# Lab notebook: a minibinder against a Mucilaginibacter PH domain-containing protein

The target was a PH domain-containing protein from Mucilaginibacter, and the binder was a 94-residue minibinder. Every structure and every outcome in these notes was computed; nothing was measured at the bench.

Target sequence: MAITAKRIPLVLKYFGESASEGAYTKIITEDNKHEYEELLHYLQSDEIPLIVCRLNTGDWTLLTTHRVLSMNSEGLRIMNHAELTYCDVDRKWEIANRARSLADFSKIVLRDVNNKTFTLTIEKGYPMGGFLNALSFIQGLFPKEK

Starting binder sequence: MKFELPDNGLKKSQRVLMFTLNGKMYYMKVTLEKDDDPKSGKVKKAEVELYGDSDFEPVKSPKVKVSFENGLPVITVSEDDDDEVTIEFISDDD

The two are predicted to dock like this:
């Protein structure tokens, strides 16, 4: 299941549009999508990339119309939007790592319908808050079984 | 911001968001308890926790108001009546 074309602008709005972009976090447009070709190879033919946070070549998060893809040293993790039941900051990790304010937060925990979890690392500040808000909106768009 | 509530059979759900009000960043957690008939698309209880930028503990300011319209919560966060953030829940969408 996918975010409909009419909802894409809402996802971008709740992300915060250009105000939530950062050095590593960008809304993907026709003008800049060529910079992300190696990430876009993971996408299905009808899948539209929306927002990316690329911290480096091996550490990135890609939000699309269908899912969240997250690459790090542990490999590729995928959360389908239709299976997303929970998203929140990783408060336990942030406190243990001495975050001094909400602006220092960078970790988002996702949980699926089977209670499997993984954690995203997003550029701190407005990009991280925007990603969280976009995912909170997306979490409510799809029926979840059970 | 407008959140949707699909029929998923779950009695409780959570939404979280970060926002700025009067130059200060807040984190808010909303826990919803759906009506006894989850297919009704209505919410019988909404619990809001608001956290400030430091100490990571619940704060009592700014003021949080929870009201219901058509069986769905409307949450308003304000410091004075001039500046506010409103969070709404809607029952469906095309």
């Amino acid at each position: 299941m996918a975010i409909t074309a009419k909802r894409i602008p809402l996802v971008l709005k709740y992300f915060g549009e250009s105000a939530s972009e950062g050095a590593y976090t960008k809304i993907i447009t026709e003008d800049n999508k060529h910079e992300y070709e190696e990430l876009l190879h993971y996408l299905q033919s009808d899948e539209i990339p929306l927002i990316v946070c690329r911290l480096n070549t091996g550490d990135w998060t890609l939000l699309t119309t269908h899912r969240v893809l997250s690459m790090n040293s542990e490999g590729l993790r995928i959360m389908n939007h239709a299976e997303l039941t929970y998203c929140d900051v990783d408060r336990k990790w942030e406190i243990a790592n001495r975050a001094r304010s909400l602006a220092d937060f960078s970790k988002i925990v996702l949980r699926d319908v089977n209670n499997k979890t993984f954690t995203l690392t997003i550029e701190k500040g407005y990009p991280m808050g925007g990603f969280l808000n976009a995912l909170s909106f997306i979490q409510g768009l799809f029926p979840k079984e059970k | 911001m407008k959140f949707e509530l699909p029929d998923n059979g779950l009695k409780k759900s959570q939404r979280v968001l970060m926002f700025t009000l009067n130059g200060k960043m807040y984190y808010m957690k909303v826990t919803l308890e759906k009506d006894d008939d989850p297919k009704s698309g209505k919410v019988k209880k909404a619990e809001v926790e608001l956290y400030g930028d430091s100490d990571f503990e619940p704060v009592k300011s700014p003021k949080v108001k929870v009201s219901f319209e058509n069986g769905l919560p409307v949450i308003t966060v304000s410091e004075d009546d001039d500046d506010e953030v409103t969070i709404e829940f809607i029952s469906d969408d095309d």

The binder lay across several parts of the target: the strand from T85 to V89, the loop around A99 to F105, and a helix running from about Y126 to L141 with the loop just after it. Binder strand 1 (M1 to P6) ran near target residues Y14, N133 and F137. Binder strand 2 (Q14 to M18) sat between the target's Y86 and D88 on one side and its helix residues L132, S136 and Q139 on the other. On binder strand 3, M25 and Y27 packed against target L102, while K29 formed a salt bridge with target D88. In the binder's loops, N8 lay by target P143 and K144, D53 met S101 and L102, and F56 sat among I95, A99, S101, L102 and F105.

Each variant below was compared with the current lead, meaning the best design up to that point.

## 1. Q14F

In the event of Q14F, predicted affinity for the target will probably increase. Binder residue 14, on strand 2, packed on target Y86 and made a backbone H-bond to Q139 both before and after the change. The likely gain was in the character of the side chain: a polar amide gave way to a hydrophobic ring beside an aromatic residue. Strand 1 also resettled, with binder F3 moving onto target Y14 and N133 and away from S136. Q14F became the current lead.

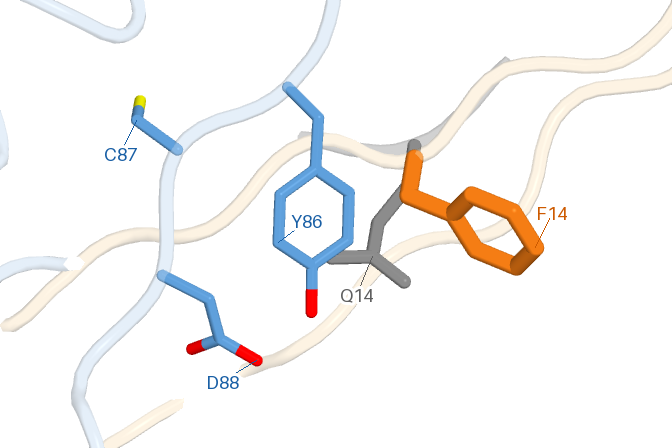
Close-up of Q14F, with the old side chain in gray, the new one in orange and target residues Y86, C87 and D88 in blue. The close-ups each come from a single predicted structure, whose polar contacts are dashed; only those that persist from model to model count as bonds in the text.

## 2. M25Q/D53N

Quick pass on M25Q/D53N: predicted to hurt binding badly. Binder M25, on strand 3, had packed on target L102 and Y126; Q25 kept L102 and lost Y126. In the loop, N53 kept D53's H-bonds to L102. Swapping a hydrophobic side chain for a polar one at position 25 may therefore have mattered more, but the two changes came together and neither can be blamed alone. The current lead stayed Q14F.

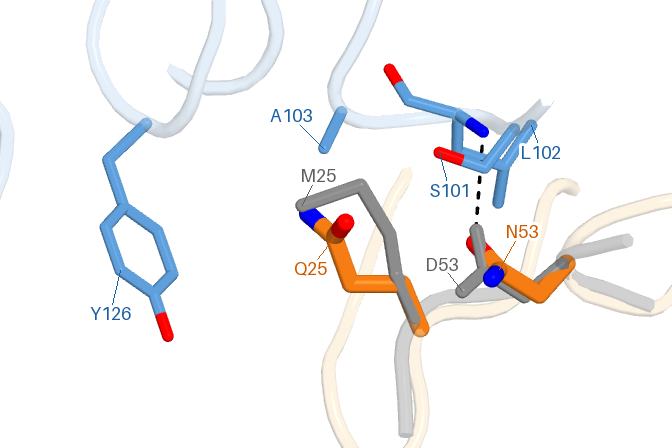
Close-up of M25Q and D53N, with target residues S101, L102, A103 and Y126.

## 3. R15E/V16F

Curator note — with R15E/V16F in place, the binder is predicted to bind the target far worse. In the current lead, the side chain of binder R15 H-bonded to the backbone of target S136, and V16 packed on D88 and L132 with a backbone H-bond to S136. The model gave no dependable placement for the variant, so its new contacts can't be read. Glutamate reverses arginine's charge and phenylalanine is much bulkier than valine; either could have upset this strand, and the pair doesn't show which. The current lead was kept.

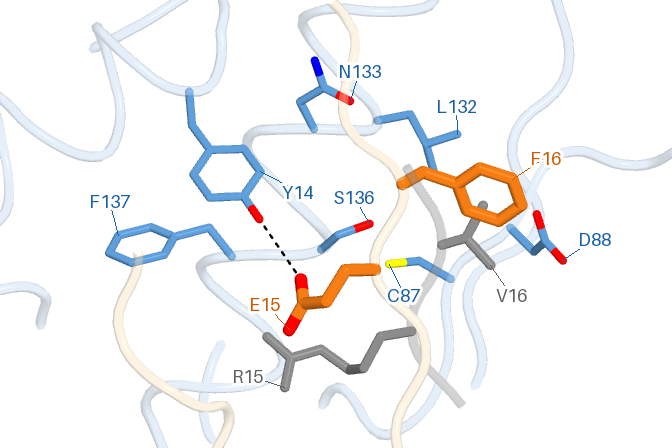
Close-up of R15E and V16F, with target residues Y14, C87, D88, L132, N133, S136 and F137.

## 4. L10Y/K29Y

Our calculations indicated that L10Y/K29Y was neutral toward complex formation with the target. In the binder's loop, L10 had packed on target K144, and Y10 packed on E145 instead. On strand 3, K29's salt bridge with target D88 became an H-bond and packing from Y29. Tyrosine can H-bond to an acid without carrying a charge, which may be why little was lost. Nearby, binder Y27 gave up its own H-bond to D88. The current lead did not change.

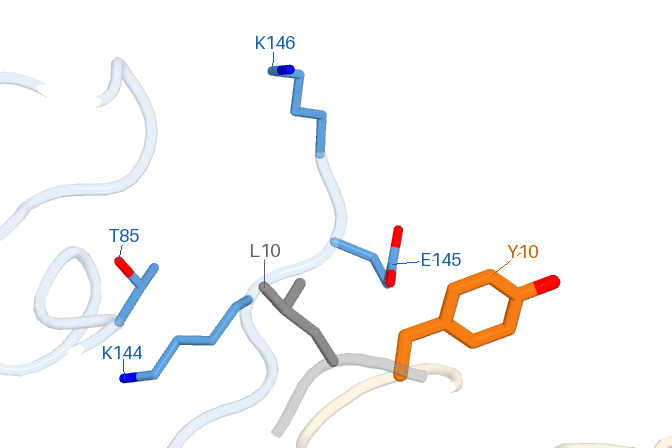
Close-up of L10Y, with target residues T85, K144, E145 and K146.

## 5. V16A

In the event of V16A, predicted affinity for the target will probably stay put. A16 kept everything listed for V16 on strand 2: packing on target D88 and L132, and the backbone H-bond to S136. Both side chains are small and nonpolar, so the swap was probably a mild one. Contacts on strand 1 shifted, and binder L5 no longer packed on target F137, with no predicted cost overall. The lead kept its valine.

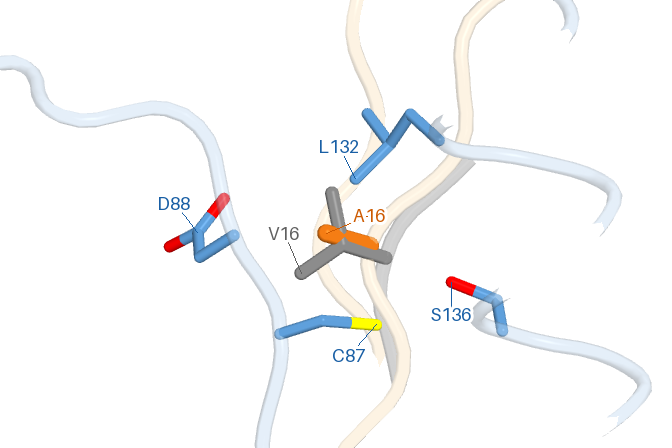
Close-up of V16A, with target residues C87, D88, L132 and S136.

## 6. K2E/L10V

Quick pass on K2E/L10V: predicted to hurt binding. Binder K2, at the start of strand 1, had only grazed target K13 and Y14, while E2 made a backbone H-bond to Y14. Charge alone would have favored glutamate near K13, so it doesn't explain the result. V10 touched K144 only lightly, where L10 had packed on it. Losses elsewhere may have counted for more: F3 left target N133, L5 left F137, and R15 dropped its H-bond to the backbone of S136. The two changes can't be separated, and the current lead stood.

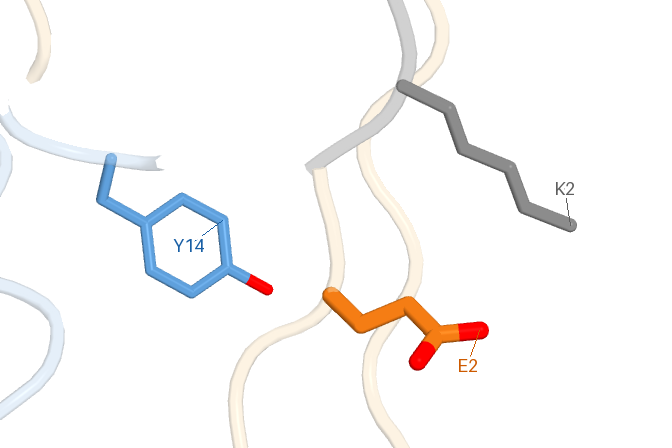
Close-up of K2E, with the old binder laid onto the new pose and target residue Y14 drawn.

## 7. D7A/Y27K

Curator note — with D7A/Y27K in place, the binder is predicted to bind the target far worse. Binder Y27, on strand 3, had H-bonded to target D88 and packed on D88, V89 and L102. K27 made a salt bridge with D88 but lost the packing on V89 and L102, and the whole binder shifted on the target. The new charge pair probably did not make up for the lost hydrophobic contact. In the loop, D7 had only brushed target G140, and A7 made no steady contact. With two changes at once, the blame stays shared. The current lead remained Q14F.

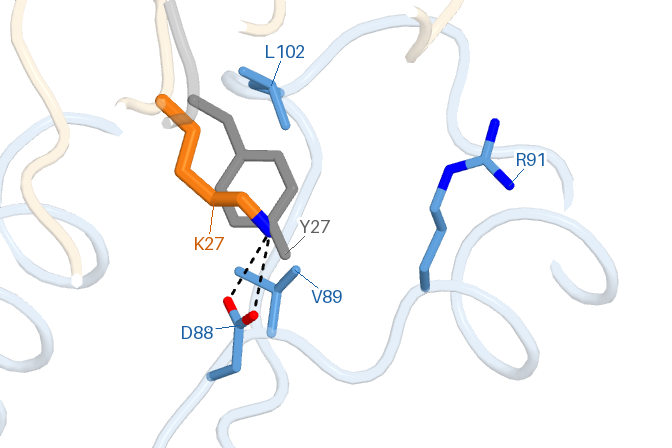
Close-up of Y27K, with target residues D88, V89, R91 and L102.

## 8. D7T/F14T

Our calculations indicated that D7T/F14T favored complex formation with the target. At position 14 on strand 2, T14 still packed on target Y86 and kept the backbone H-bond to Q139. T7 grazed G140 much as D7 had. The clearest new contacts came from the neighboring binder residue N8, whose side chain H-bonded to the backbone of target L141 and packed on L141 and F142. Threonine is generally at home in strands, which may have helped at position 14, but the pair leaves the credit undivided. This variant became the current lead, with T7 and T14.

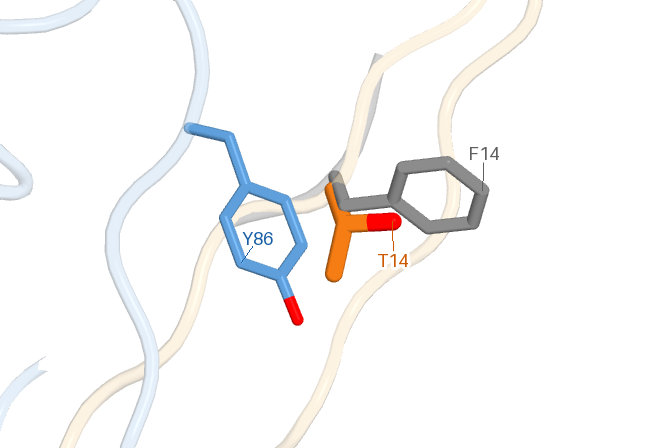
Close-up of F14T, with target residue Y86.

## 9. P6E

In the event of P6E, predicted affinity for the target will probably stay put. Binder P6, at the end of strand 1, had packed on target F137, G140 and L141. E6 kept only L141 of these but formed a salt bridge with target R7. The new charge pair probably offset the lost packing. The current lead was unchanged.

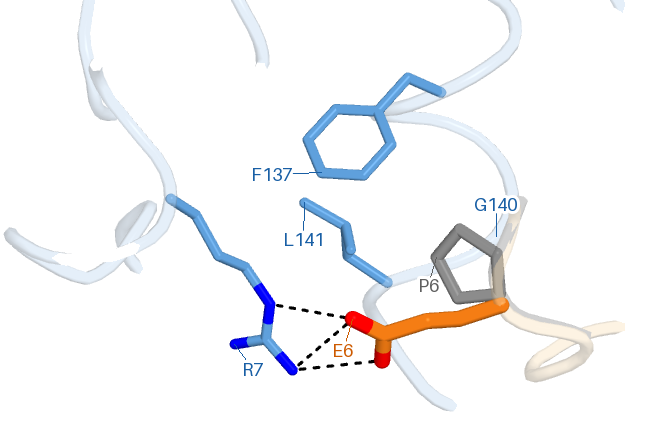
Close-up of P6E, with target residues R7, F137, G140 and L141.

## 10. E4W

Quick pass on E4W: predicted to hurt binding. The backbone H-bond from binder position 4, on strand 1, to target Y14 survived, and binder D94 even gained a salt bridge with target R7. The listed contacts therefore don't explain the drop. Tryptophan is far larger than glutamate and uncharged, and its bulk may have fitted poorly here. The lead kept E4.

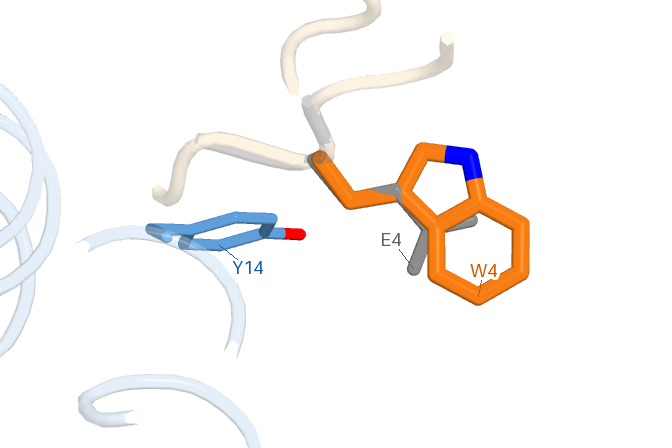
Close-up of E4W, with target residue Y14.

## 11. G9N/D55G

Curator note — with G9N/D55G in place, the binder is predicted to bind the target about the same. In the binder's first loop, G9 had only brushed target F142 and K144. N9 packed on P143 and K144, and its side chain H-bonded to the backbone of K144. Next to it, N8 lost its H-bonds to G140 and L141 and picked up one to the backbone of Q139. Position 55 touched the target lightly before and after. Gains and losses probably cancelled, and the current lead stayed.

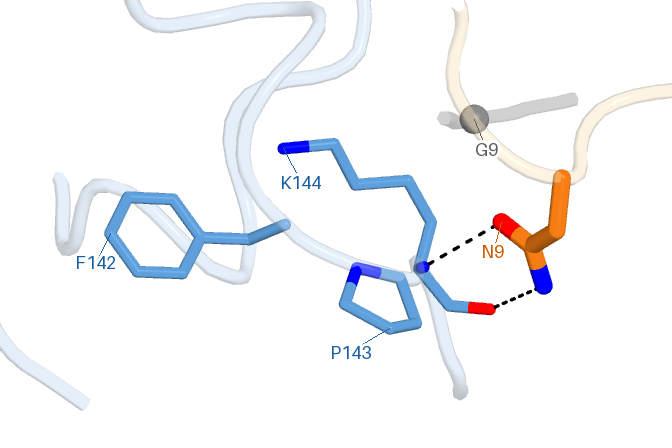
Close-up of G9N, with target residues F142, P143 and K144.

## 12. K29R

Our calculations indicated that K29R was neutral toward complex formation with the target. R29, on strand 3, kept the salt bridge with target D88, as expected when one basic side chain replaces another. It also came close to target R91, which carries the same charge and may have offset any benefit. Binder Y51 gained an H-bond to R91 and packed on it. The lead kept K29.

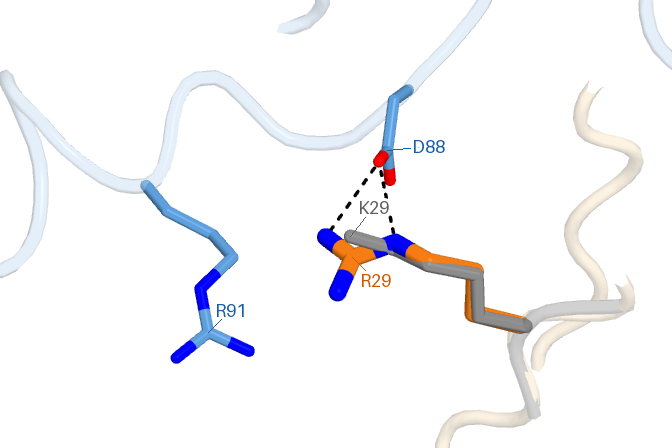
Close-up of K29R, with target residues D88 and R91.

## 13. T7I

In the event of T7I, predicted affinity for the target will probably stay put. Residue 7, in the binder's loop, only grazed target G140 with either side chain. With so little contact, a more hydrophobic residue probably had little to act on. The current lead was retained.

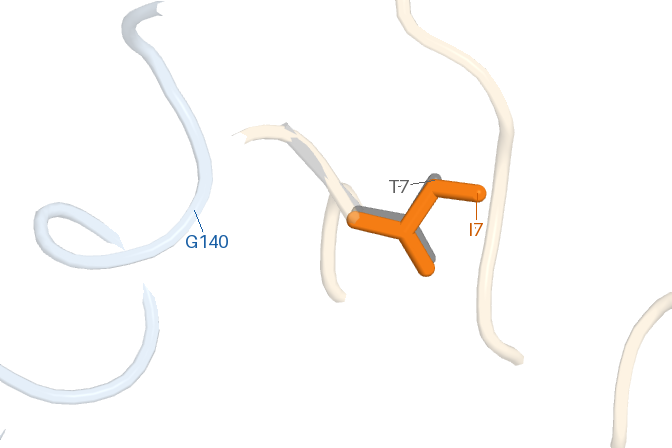
Close-up of T7I, with target residue G140.

## 14. N8R/L17M

Quick pass on N8R/L17M: predicted to be binding-neutral. R8 lost the side-chain H-bonds that N8 had made to the backbone of target G140 and L141. It kept the backbone H-bond to G140 and the packing on L141, F142 and P143. On strand 2, M17 packed on target N133 just as L17 had, as one might expect from two hydrophobic side chains of similar size. The current lead held.

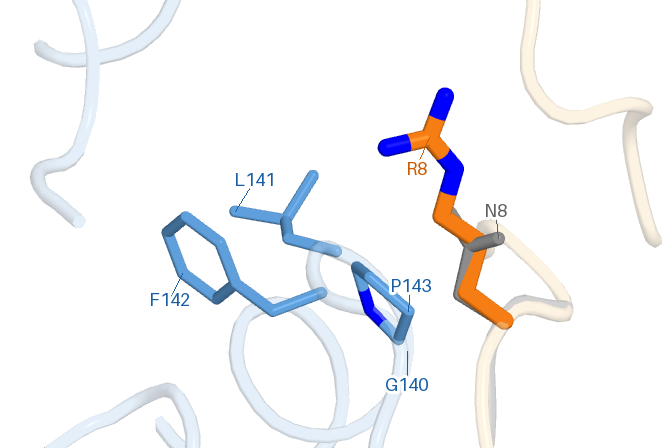
Close-up of N8R, with target residues G140, L141, F142 and P143.

## 15. R15N/L17E

Curator note — with R15N/L17E in place, the binder is predicted to bind the target far worse. Binder R15 had H-bonded through its side chain to the backbone of target S136 and packed on Q139, while L17 had packed on N133. The variant had no reliable modelled placement, so its contacts are unknown. Asparagine is shorter than arginine and uncharged, and glutamate puts a charge where a hydrophobic side chain had been. Either may have done the damage. The current lead stayed in place.

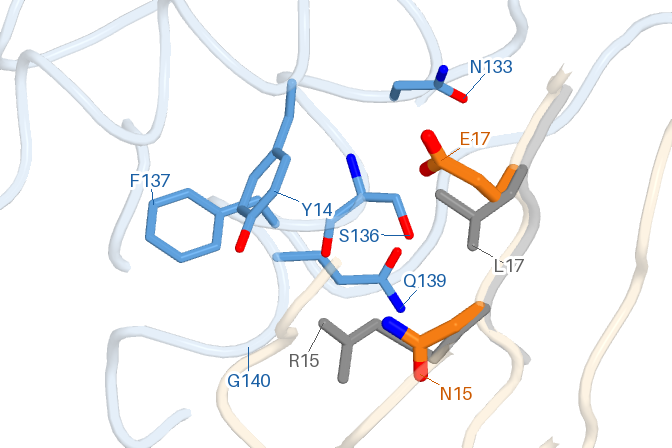
Close-up of R15N and L17E, with the variant laid onto the earlier design's pose and target residues Y14, N133, S136, F137, Q139 and G140.

## 16. L5V

Our calculations indicated that L5V disfavored complex formation with the target. Binder L5, on strand 1, had packed on target F137; V5 only skimmed S136. Valine is shorter than leucine and probably filled the space less well. Losing the F137 contact may not be the whole story, since V16A had lost it too at no predicted cost. Here R15 also gave up its H-bond to the backbone of S136. The lead kept L5.

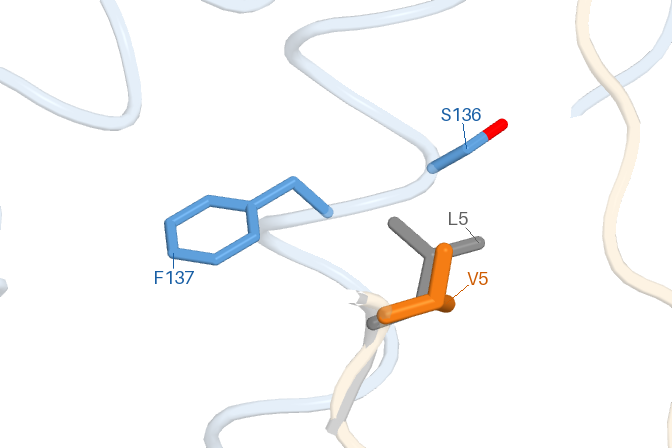
Close-up of L5V, with target residues S136 and F137.

## 17. E4Q/Y27N

In the event of E4Q/Y27N, predicted affinity for the target will probably stay put. Q4, on strand 1, kept the backbone H-bond to target Y14. On strand 3, N27 gave up Y27's H-bond to D88 and its packing on V89, but it still packed on L102 and H-bonded to R91. That retained contact and new H-bond may have balanced the losses. The current lead was not replaced.

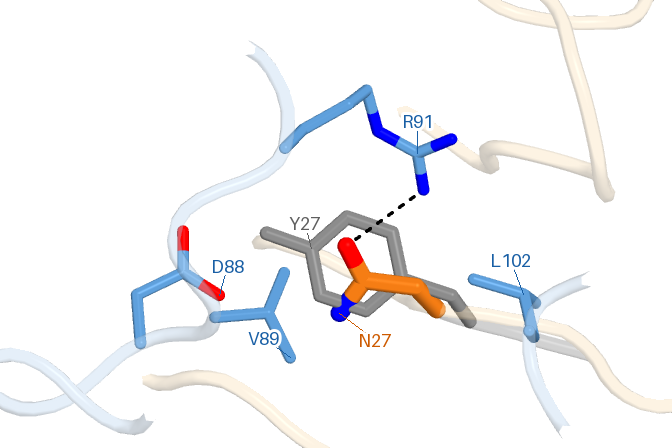
Close-up of Y27N, with target residues D88, V89, R91 and L102.

## 18. T20S

Quick pass on T20S: predicted to be binding-neutral. Position 20, on binder strand 2, touched target Y126 only lightly with either residue. Serine is a slightly smaller hydroxyl side chain, so little was likely to change. The current lead stood.

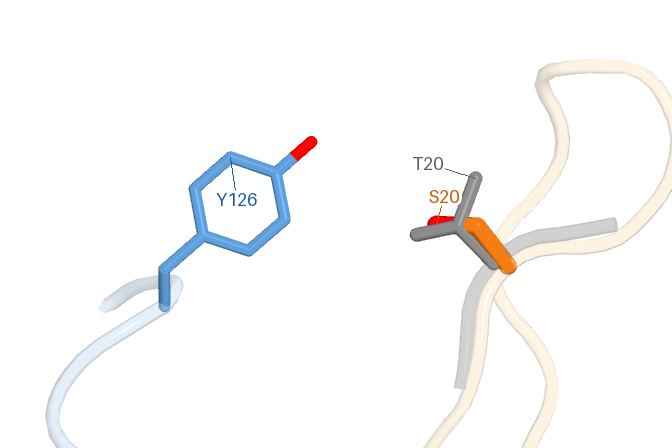
Close-up of T20S, with target residue Y126.

## The final design

The best design overall was the D7T/F14T variant, which differed from the start by D7T and Q14T. It was predicted to bind far better than the starting design, and its modelled interface was confident.

Final binder sequence: MKFELPTNGLKKSTRVLMFTLNGKMYYMKVTLEKDDDPKSGKVKKAEVELYGDSDFEPVKSPKVKVSFENGLPVITVSEDDDDEVTIEFISDDD

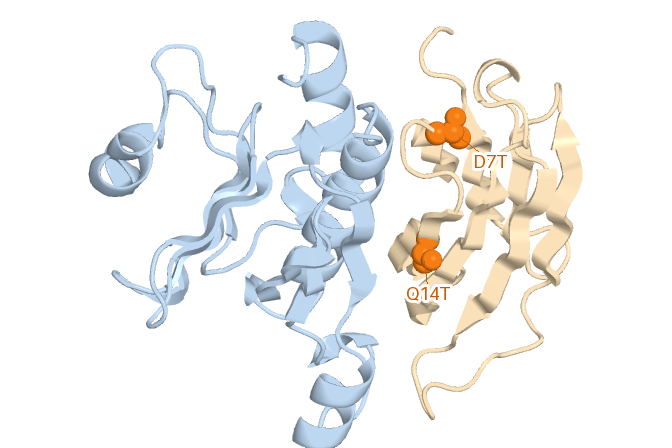
The whole final complex, with the target in pale blue, the binder in pale orange and the side chains that differ from the start as orange spheres.

## What this target wants from a binder

The predictions favor a binder whose strand 2 runs between target Y86 and D88 and the helix residues L132 to Q139. Position 14, beside Y86, improved from glutamine to phenylalanine, then again with threonine, though that second step came with D7T. Position 16 should stay small and nonpolar: valine and alanine scored alike. Arginine at 15 and a hydrophobic residue at 17 look worth keeping, because both variants that replaced R15 fell sharply, though each carried a second change.

On strand 1, leucine is favored over valine at position 5, near F137. Tryptophan is best avoided at position 4, where glutamine was tolerated alongside Y27N. On strand 3, position 29 suits a basic partner for D88; arginine matched lysine, and tyrosine was tolerated in a pair. Methionine at 25 and contact with L102 from position 27 also look useful, but the evidence comes from paired changes. F56 filled a largely hydrophobic site around I95, L102 and F105, and it was never varied, so its importance is untested.

Positions that only graze the target, such as 7 and 20, offered little when changed alone. The main things to avoid are bulk or charge forced into strand 2, and a new salt bridge bought at the price of hydrophobic packing.